Target, a bacterial CRISPR-associated protein of the Cse2 family: MTELKKVQFFEEGHPASDYILEWWGDLKQNKGNRAELRRCKNLKEIQLASAYQRCYWQLIEHFTQGQQVPSREQMAIIIGLAAHIEENDTKYKDSDSNNEKEYYFAYQMAAPKGKEKNTPPKLSELRFRRLLKIKDREKLFRFLIQVIRLLDKKVNLLDLLSIAYYWGDKAKPNLAYKYYKKANLKLSEGG

Starting minibinder: GDDEDSEDDEANIARAARLARAVVRNPRNQKDTIALFSVVLAIIRRGSRRAKRRAIRLMRRALAALSGRNDVYSNIIKDLLEIGIELLEDEL

This is the structural model for those sequences.
Amino acid sequence: MTELKKVQFFEEGHPASDYILEWWGDLKQNKGNRAELRRCKNLKEIQLASAYQRCYWQLIEHFTQGQQVPSREQMAIIIGLAAHIEENDTKYKDSDSNNEKEYYFAYQMAAPKGKEKNTPPKLSELRFRRLLKIKDREKLFRFLIQVIRLLDKKVNLLDLLSIAYYWGDKAKPNLAYKYYKKANLKLSEGG
Amino acid sequence: GDDEDSEDDEANIARAARLARAVVRNPRNQKDTIALFSVVLAIIRRGSRRAKRRAIRLMRRALAALSGRNDVYSNIIKDLLEIGIELLEDEL
């Protein structure tokens, strides 16, 4: 049994990433499991939930000996957030070409609220800075649920989950770079 | 309140006790593990204070019975037991 060490969890082609996409798709057809997860007050309750346990037990089968298996706490935020996402939105078309580009979660947060010139981003810069200051996983979980709702529950599933999974001082600069790059293109004229 | 032990509380405690013993005997049994912690969640959410104290005691017995085992499944069960105890204590 051989797996490529260079393919990371949450990248396309990793078996666990494919499993998460399938499992998440099944939540649309199993509203009881989705409701169970949405009912949980915190990440500890998520870990005890039957829908969480079934997903986690299946998920760990997609990691070989020698690969780091995700911790139950790390997967609690993943499975908990996924229950609040209703549409997976991974691509957008660049206005100057027919090329589809990856629709990073950061770009979705920075997208304008409306079509008018100088419209502010959906997640304001102030709120984005508050997100970046979060260190506690319970606070991150609650904040990201609010952002999912702000984005009409339509987000890039694997990108959001990867950001939450790897949350820390190394992931935040890349998230901020993408957010400000997209927000600056929209806000530089309205200043 | 504490003085409203229900037939549901007694049934849930009896079920939790049976499942805890089964899980200690075979930590690899996913069905029993899922069922145990579903009952524990029910007690956390709706159990009387007495039922919650009883659940803590049976979970601590299970934790002690697993303490000498270090396989991955036993460690998962020990962690889940600790989480359940913590949530129950928070309700008291």

All structures and shifts in binding described here are computed predictions, not measurements.

## Variant 1

In binder helix 4, Ile76 rests against target Trp57 and Arg72, and Glu86 salt-bridges target Lys44. Making p.Ile76Thr + p.Glu86Ser may render the binder far more potent in predicted binding than the starting design. Thr76 keeps both neighbours, and Ser86 hydrogen-bonds to target Lys44. Smaller polar side chains may suit these partly charged surroundings, though neither change is tested alone. This becomes the current lead.

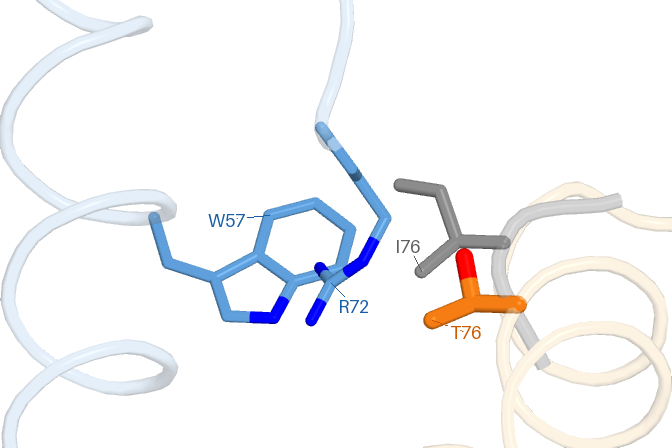
Close-up of p.Ile76Thr, with the old side chain gray, the new one orange, and target Trp57 and Arg72 blue. The close-ups each come from a single predicted structure, whose polar contacts are dashed; only those that persist from model to model count as bonds in the text.

## Variant 2

The changes p.Gln30Asn + p.Leu41Phe + p.Leu80Asn replace residues touching target Trp57, Glu45 and Leu48, and Leu48, respectively. Predicted binding versus the current lead: a large advantage to the lead. Asn30 stays on target Trp57, Phe41 leaves target Leu48, and Asn80 adds hydrogen bonds to target Gln53 and Arg72. These bonds may not repay the loss of two leucines around a hydrophobic spot.

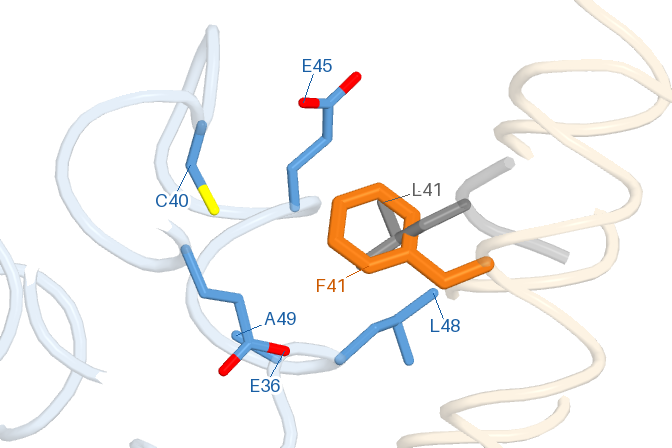
Close-up of p.Leu41Phe with target Cys40, Glu45, Leu48 and Ala49.

## Variant 3

Binder Ile34, in helix 2, meets target Ser50, Gln53 and Arg54, while Leu80, in helix 4, meets target Leu48. The p.Ile34Leu + p.Leu80Phe variant is predicted to engage the target far less strongly than the current lead. Leu34 keeps the same partners, but Phe80 trades target Leu48 for Tyr52, Gln53 and Arg72. Either new shape could be the poor fit.

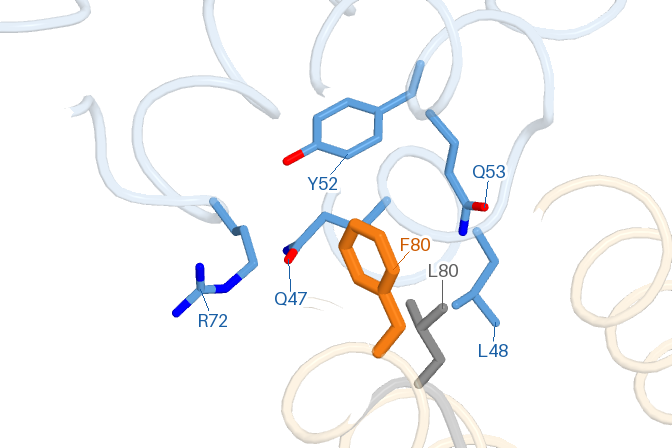
Close-up of p.Leu80Phe with target Leu48, Tyr52, Gln53 and Arg72.

## Variant 4

Along binder helix 4, Val72 grazes target Trp57, Asp90 has no stable partner, and Glu91 pairs with target Lys41. For p.Val72Phe + p.Asp90Glu + p.Glu91Arg, the computed consequence is that binding improves. Phe72 covers target Trp57 and Ile60, while Glu90 and Arg91 form salt bridges with target Lys44 and Glu45, respectively. Added burial and charge pairing plausibly outweigh repulsion between Arg91 and target Lys41. All three changes join the current lead.

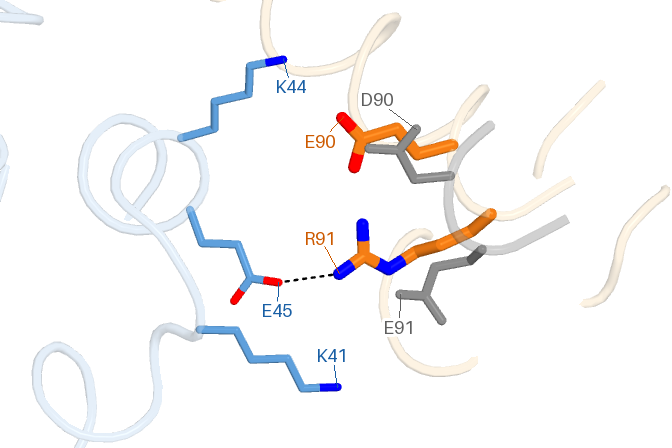
Close-up of p.Asp90Glu + p.Glu91Arg with target Lys41, Lys44 and Glu45.

## Variant 5

In binder helix 2, Gln30 contacts target Trp57, and Phe37 lies against target Leu48, which Ile44 only brushes. If p.Gln30Phe + p.Phe37Ile + p.Ile44Asn is made, predicted binding is far poorer than the current lead's. The binder cannot be placed reliably, so contacts offer no explanation, though losing the Phe37 ring is one candidate.

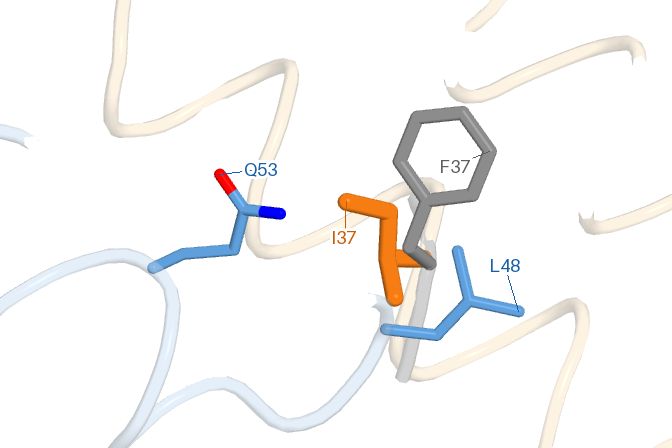
Close-up of p.Phe37Ile with target Leu48 and Gln53.

## Variant 6

Binder Leu41, in helix 2, touches target Glu45, Leu48 and Ala49, and Phe72 touches target Trp57 and Ile60. Introducing p.Leu41Lys + p.Phe72Trp is expected to render the binder much less potent than the current lead. Lys41 pairs with target Glu36 and Trp72 adds target Tyr56, but binder Arg45 and Leu80 lose target Glu45 and Leu48, respectively. A charge beside that target leucine may be costly, as may the larger ring.

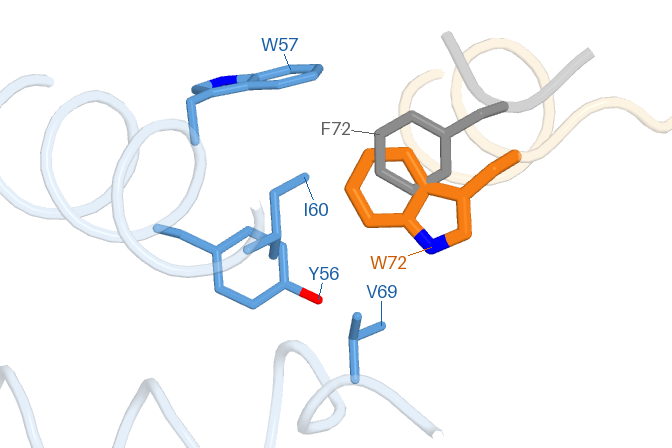
Close-up of p.Phe72Trp with target Tyr56, Trp57, Ile60 and Val69.

## Variant 7

Next is p.Ile34Thr + p.Asn75Gln + p.Ile83Met. Binder Ile34 contacts target Ser50, Gln53 and Arg54, Asn75 skims target Arg72, and Ile83 sits among target Lys44, Gln47 and Leu48. Modelled binding versus the current lead: strongly in the lead's favor. Thr34 retains only target Ser50, Met83 only target Gln47, and Gln75 has no lasting contact. Binder Leu41 also loses target Leu48, and Glu90 its salt bridge, suggesting a wider loosening.

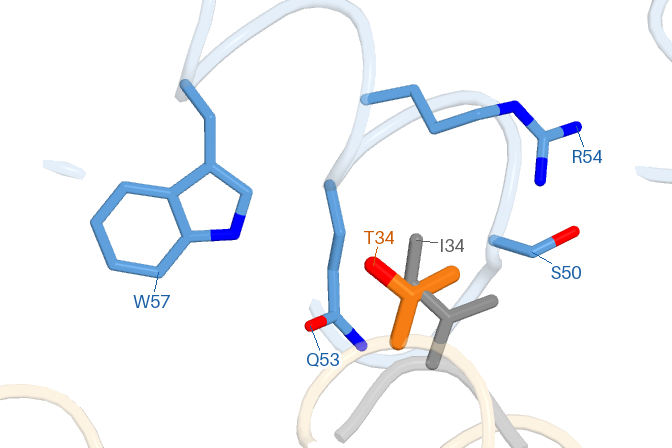
Close-up of p.Ile34Thr with target Ser50, Gln53 and Arg54.

## Variant 8

Binder Ser38 has no regular partner, Leu41 meets target Glu45, Leu48 and Ala49, and Tyr73 meets target Trp57. The p.Ser38Arg + p.Leu41Tyr + p.Tyr73Met variant is predicted to engage far more weakly than the current lead. Arg38 hardly reaches target Ser50, and Met73 stays on target Trp57. Tyr41 leaves target Leu48 and hydrogen-bonds to target Glu45, perhaps displacing binder Arg45, whose salt bridge disappears.

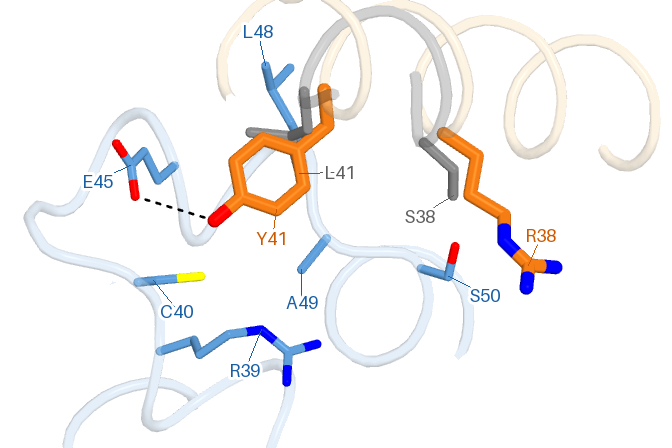
Close-up of p.Ser38Arg + p.Leu41Tyr with target Glu45, Leu48, Ala49 and Ser50.

## Variant 9

Binder Arg45 and Arg91 both pair with target Glu45, and Gly84 lightly touches target Leu48. With p.Arg45Lys + p.Gly84Pro + p.Arg91Lys, the computed consequence is that binding worsens sharply from the current lead. Lys45 keeps its bridge, Lys91 does not, and Pro84 gains nothing. Proline probably distorts helix 4, where binder positions 72, 76 and 80 each lose a contact.

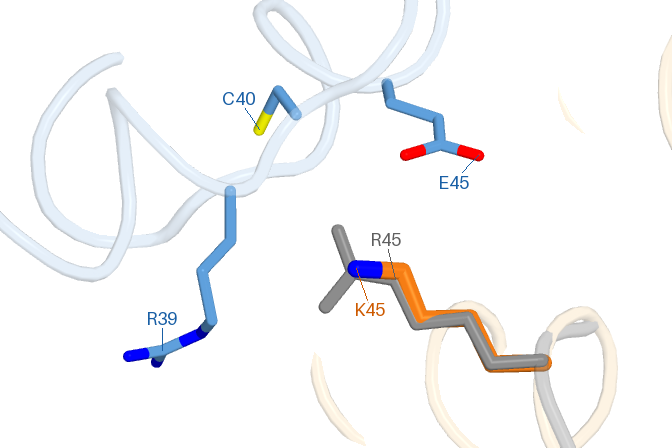
Close-up of p.Arg45Lys with target Arg39, Cys40 and Glu45.

## Variant 10

Binder Gln30 touches target Trp57; Ile34, target Ser50, Gln53 and Arg54; and Ile83, target Lys44, Gln47 and Leu48. If p.Gln30Thr + p.Ile34Thr + p.Ile83Val is made, binding is expected to be better than the current lead's. The smaller residues keep those partners except target Arg54 and Gln47. Binder Phe72 shifts from target Trp57 to Tyr56 and Val69, and binder Leu80 from target Leu48 to Arg72. Compact side chains may let the helices settle differently, although Thr34 also appears in the unfavorable variant 7. This becomes the current lead.

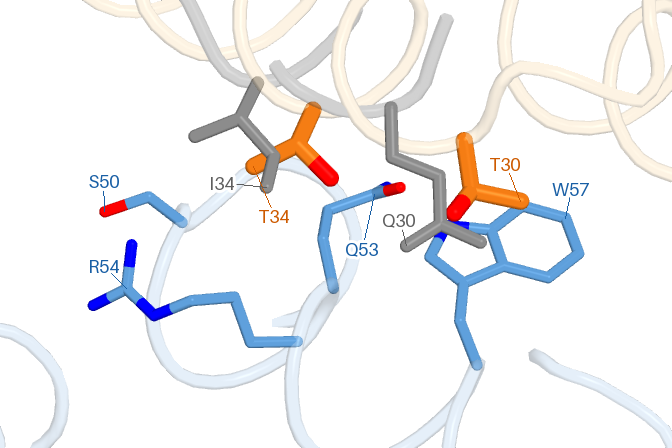
Close-up of p.Gln30Thr + p.Ile34Thr with target Ser50, Gln53, Arg54 and Trp57.

## Variant 11

In binder helix 2, Thr33 contacts target Trp57, and Thr34 contacts target Ser50 and Gln53. Making p.Thr33Ile + p.Thr34Ile is predicted to leave the binder about as potent as the current lead. Ile33 keeps its partner and Ile34 adds target Arg54 and Trp57, so extra hydrophobic contact here apparently buys little. The threonines stay.

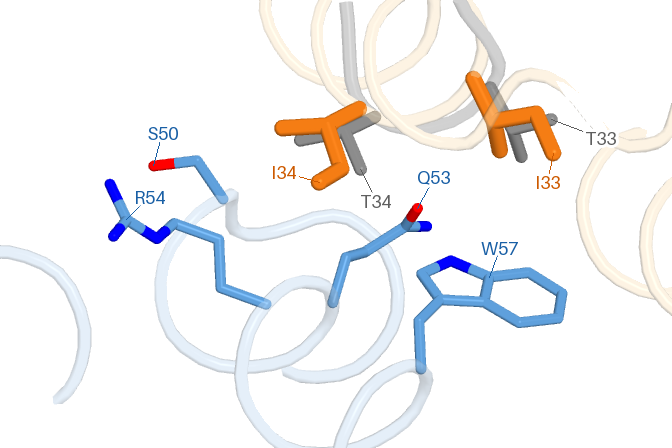
Close-up of p.Thr33Ile + p.Thr34Ile with target Ser50, Gln53, Arg54 and Trp57.

## Variant 12

The changes are p.Phe37Gln + p.Phe72Ala + p.Val83Ala. Binder Phe37 lies on target Leu48, Phe72 on target Tyr56, Ile60 and Val69, and Val83 on target Lys44 and Leu48. Predicted binding versus the current lead: the lead wins by a wide margin. No dependable bound arrangement emerges, plausibly because both hydrophobic patches lose cover at once.

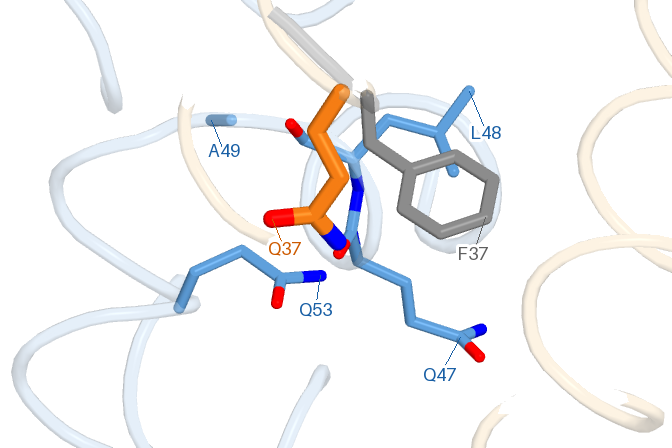
Close-up of p.Phe37Gln, overlaid on the earlier design's pose, with target Gln47, Leu48, Ala49 and Gln53.

## Variant 13

Binder Thr34 meets target Ser50 and Gln53, and Phe72 meets target Tyr56, Ile60 and Val69. The p.Thr34Arg + p.Phe72Thr variant is modelled as engaging less strongly than the current lead. Arg34 hydrogen-bonds to target Ser50 but approaches target Arg54, while Thr72 reaches only target Trp57. Charge repulsion, the missing ring or both may be responsible.

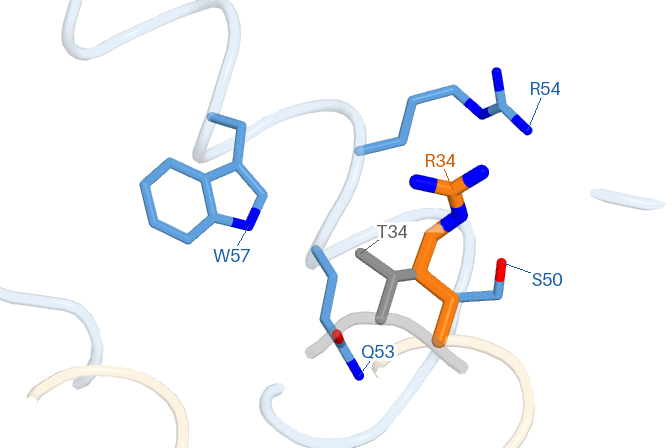
Close-up of p.Thr34Arg with target Ser50, Gln53 and Arg54.

## Variant 14

Binder Thr30 touches target Trp57, Val83 touches target Lys44 and Leu48, and Gly84 just reaches that leucine. For p.Thr30Ile + p.Val83Trp + p.Gly84Met, the predicted consequence is that binding falls far below the current lead's. The modelled complex is too uncertain to read, but bulk at binder positions 83 and 84 could hold helix 4 off the target.

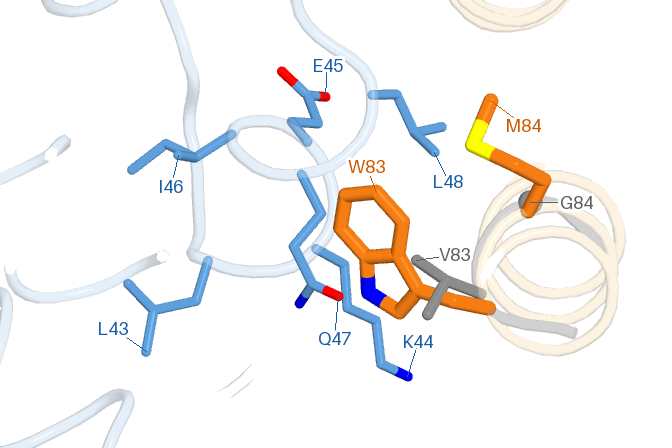
Close-up of p.Val83Trp + p.Gly84Met, overlaid on the earlier design's pose, with target Lys44, Glu45, Gln47 and Leu48.

## Variant 15

Binder Leu41 contacts target Glu45 and Leu48; Tyr73, target Trp57; and Leu80, target Gln47 and Arg72. If p.Leu41Val + p.Tyr73Phe + p.Leu80Phe is made, binding is expected to be comparable to the current lead's. Val41 keeps target Leu48, Phe73 adds target Ile60, and Phe80 adds target Leu48, Tyr52, Gln53 and Trp57. The extra contacts do not explain the tie, though comparison with variant 3 suggests that tolerance of Phe80 depends on its surroundings. These changes are not kept.

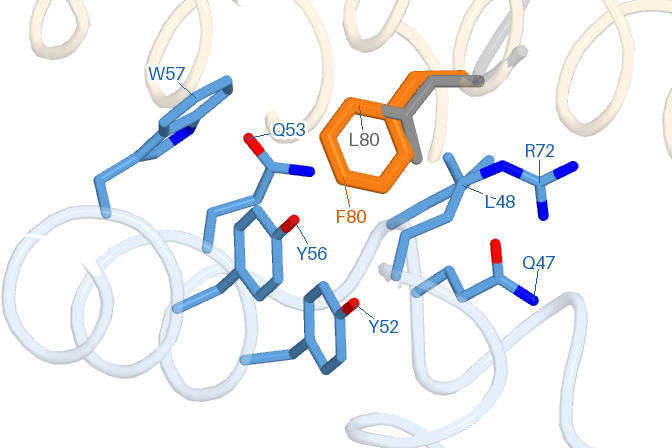
Close-up of p.Leu80Phe with target Gln47, Leu48, Tyr52, Gln53, Trp57 and Arg72.

## What the predictions favor

The best design overall is variant 10, which includes the changes from variants 1 and 4 and is predicted to bind far better than the start.

Final sequence: GDDEDSEDDEANIARAARLARAVVRNPRNTKDTTALFSVVLAIIRRGSRRAKRRAIRLMRRALAALSGRNDFYSNTIKDLLEVGISLLEERL

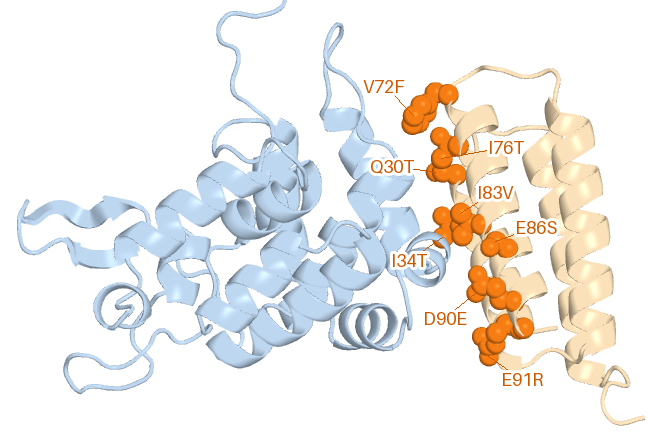
The final complex, with the target pale blue, the binder pale orange and side chains that differ from the start as orange spheres.

Binder helices 2 and 4 carry the interface. Because every variant combines changes, preferences at single positions are inferences. The predictions favor hydrophobic cover of target Leu48 by binder Phe37, a leucine or valine at 41, and a compact branched residue at 83. At the patch formed by target Tyr56, Trp57, Ile60 and Val69, they favor phenylalanine at binder position 72 beside an aromatic at 73. Threonine suffices at binder positions 30, 33, 34 and 76, and leucine at 80 and 87.

Around this core, the favored design pairs binder Arg45 and Arg91 with target Glu45, binder Ser86 and Glu90 with target Lys44, and binder Asp79 with target Arg72. The predictions disfavor binders that lose the ring at 37 or 72, or that carry lysine or an aromatic at 41, arginine at 34, asparagine at 80, long or bulky side chains at 83 and 84, or proline within helix 4.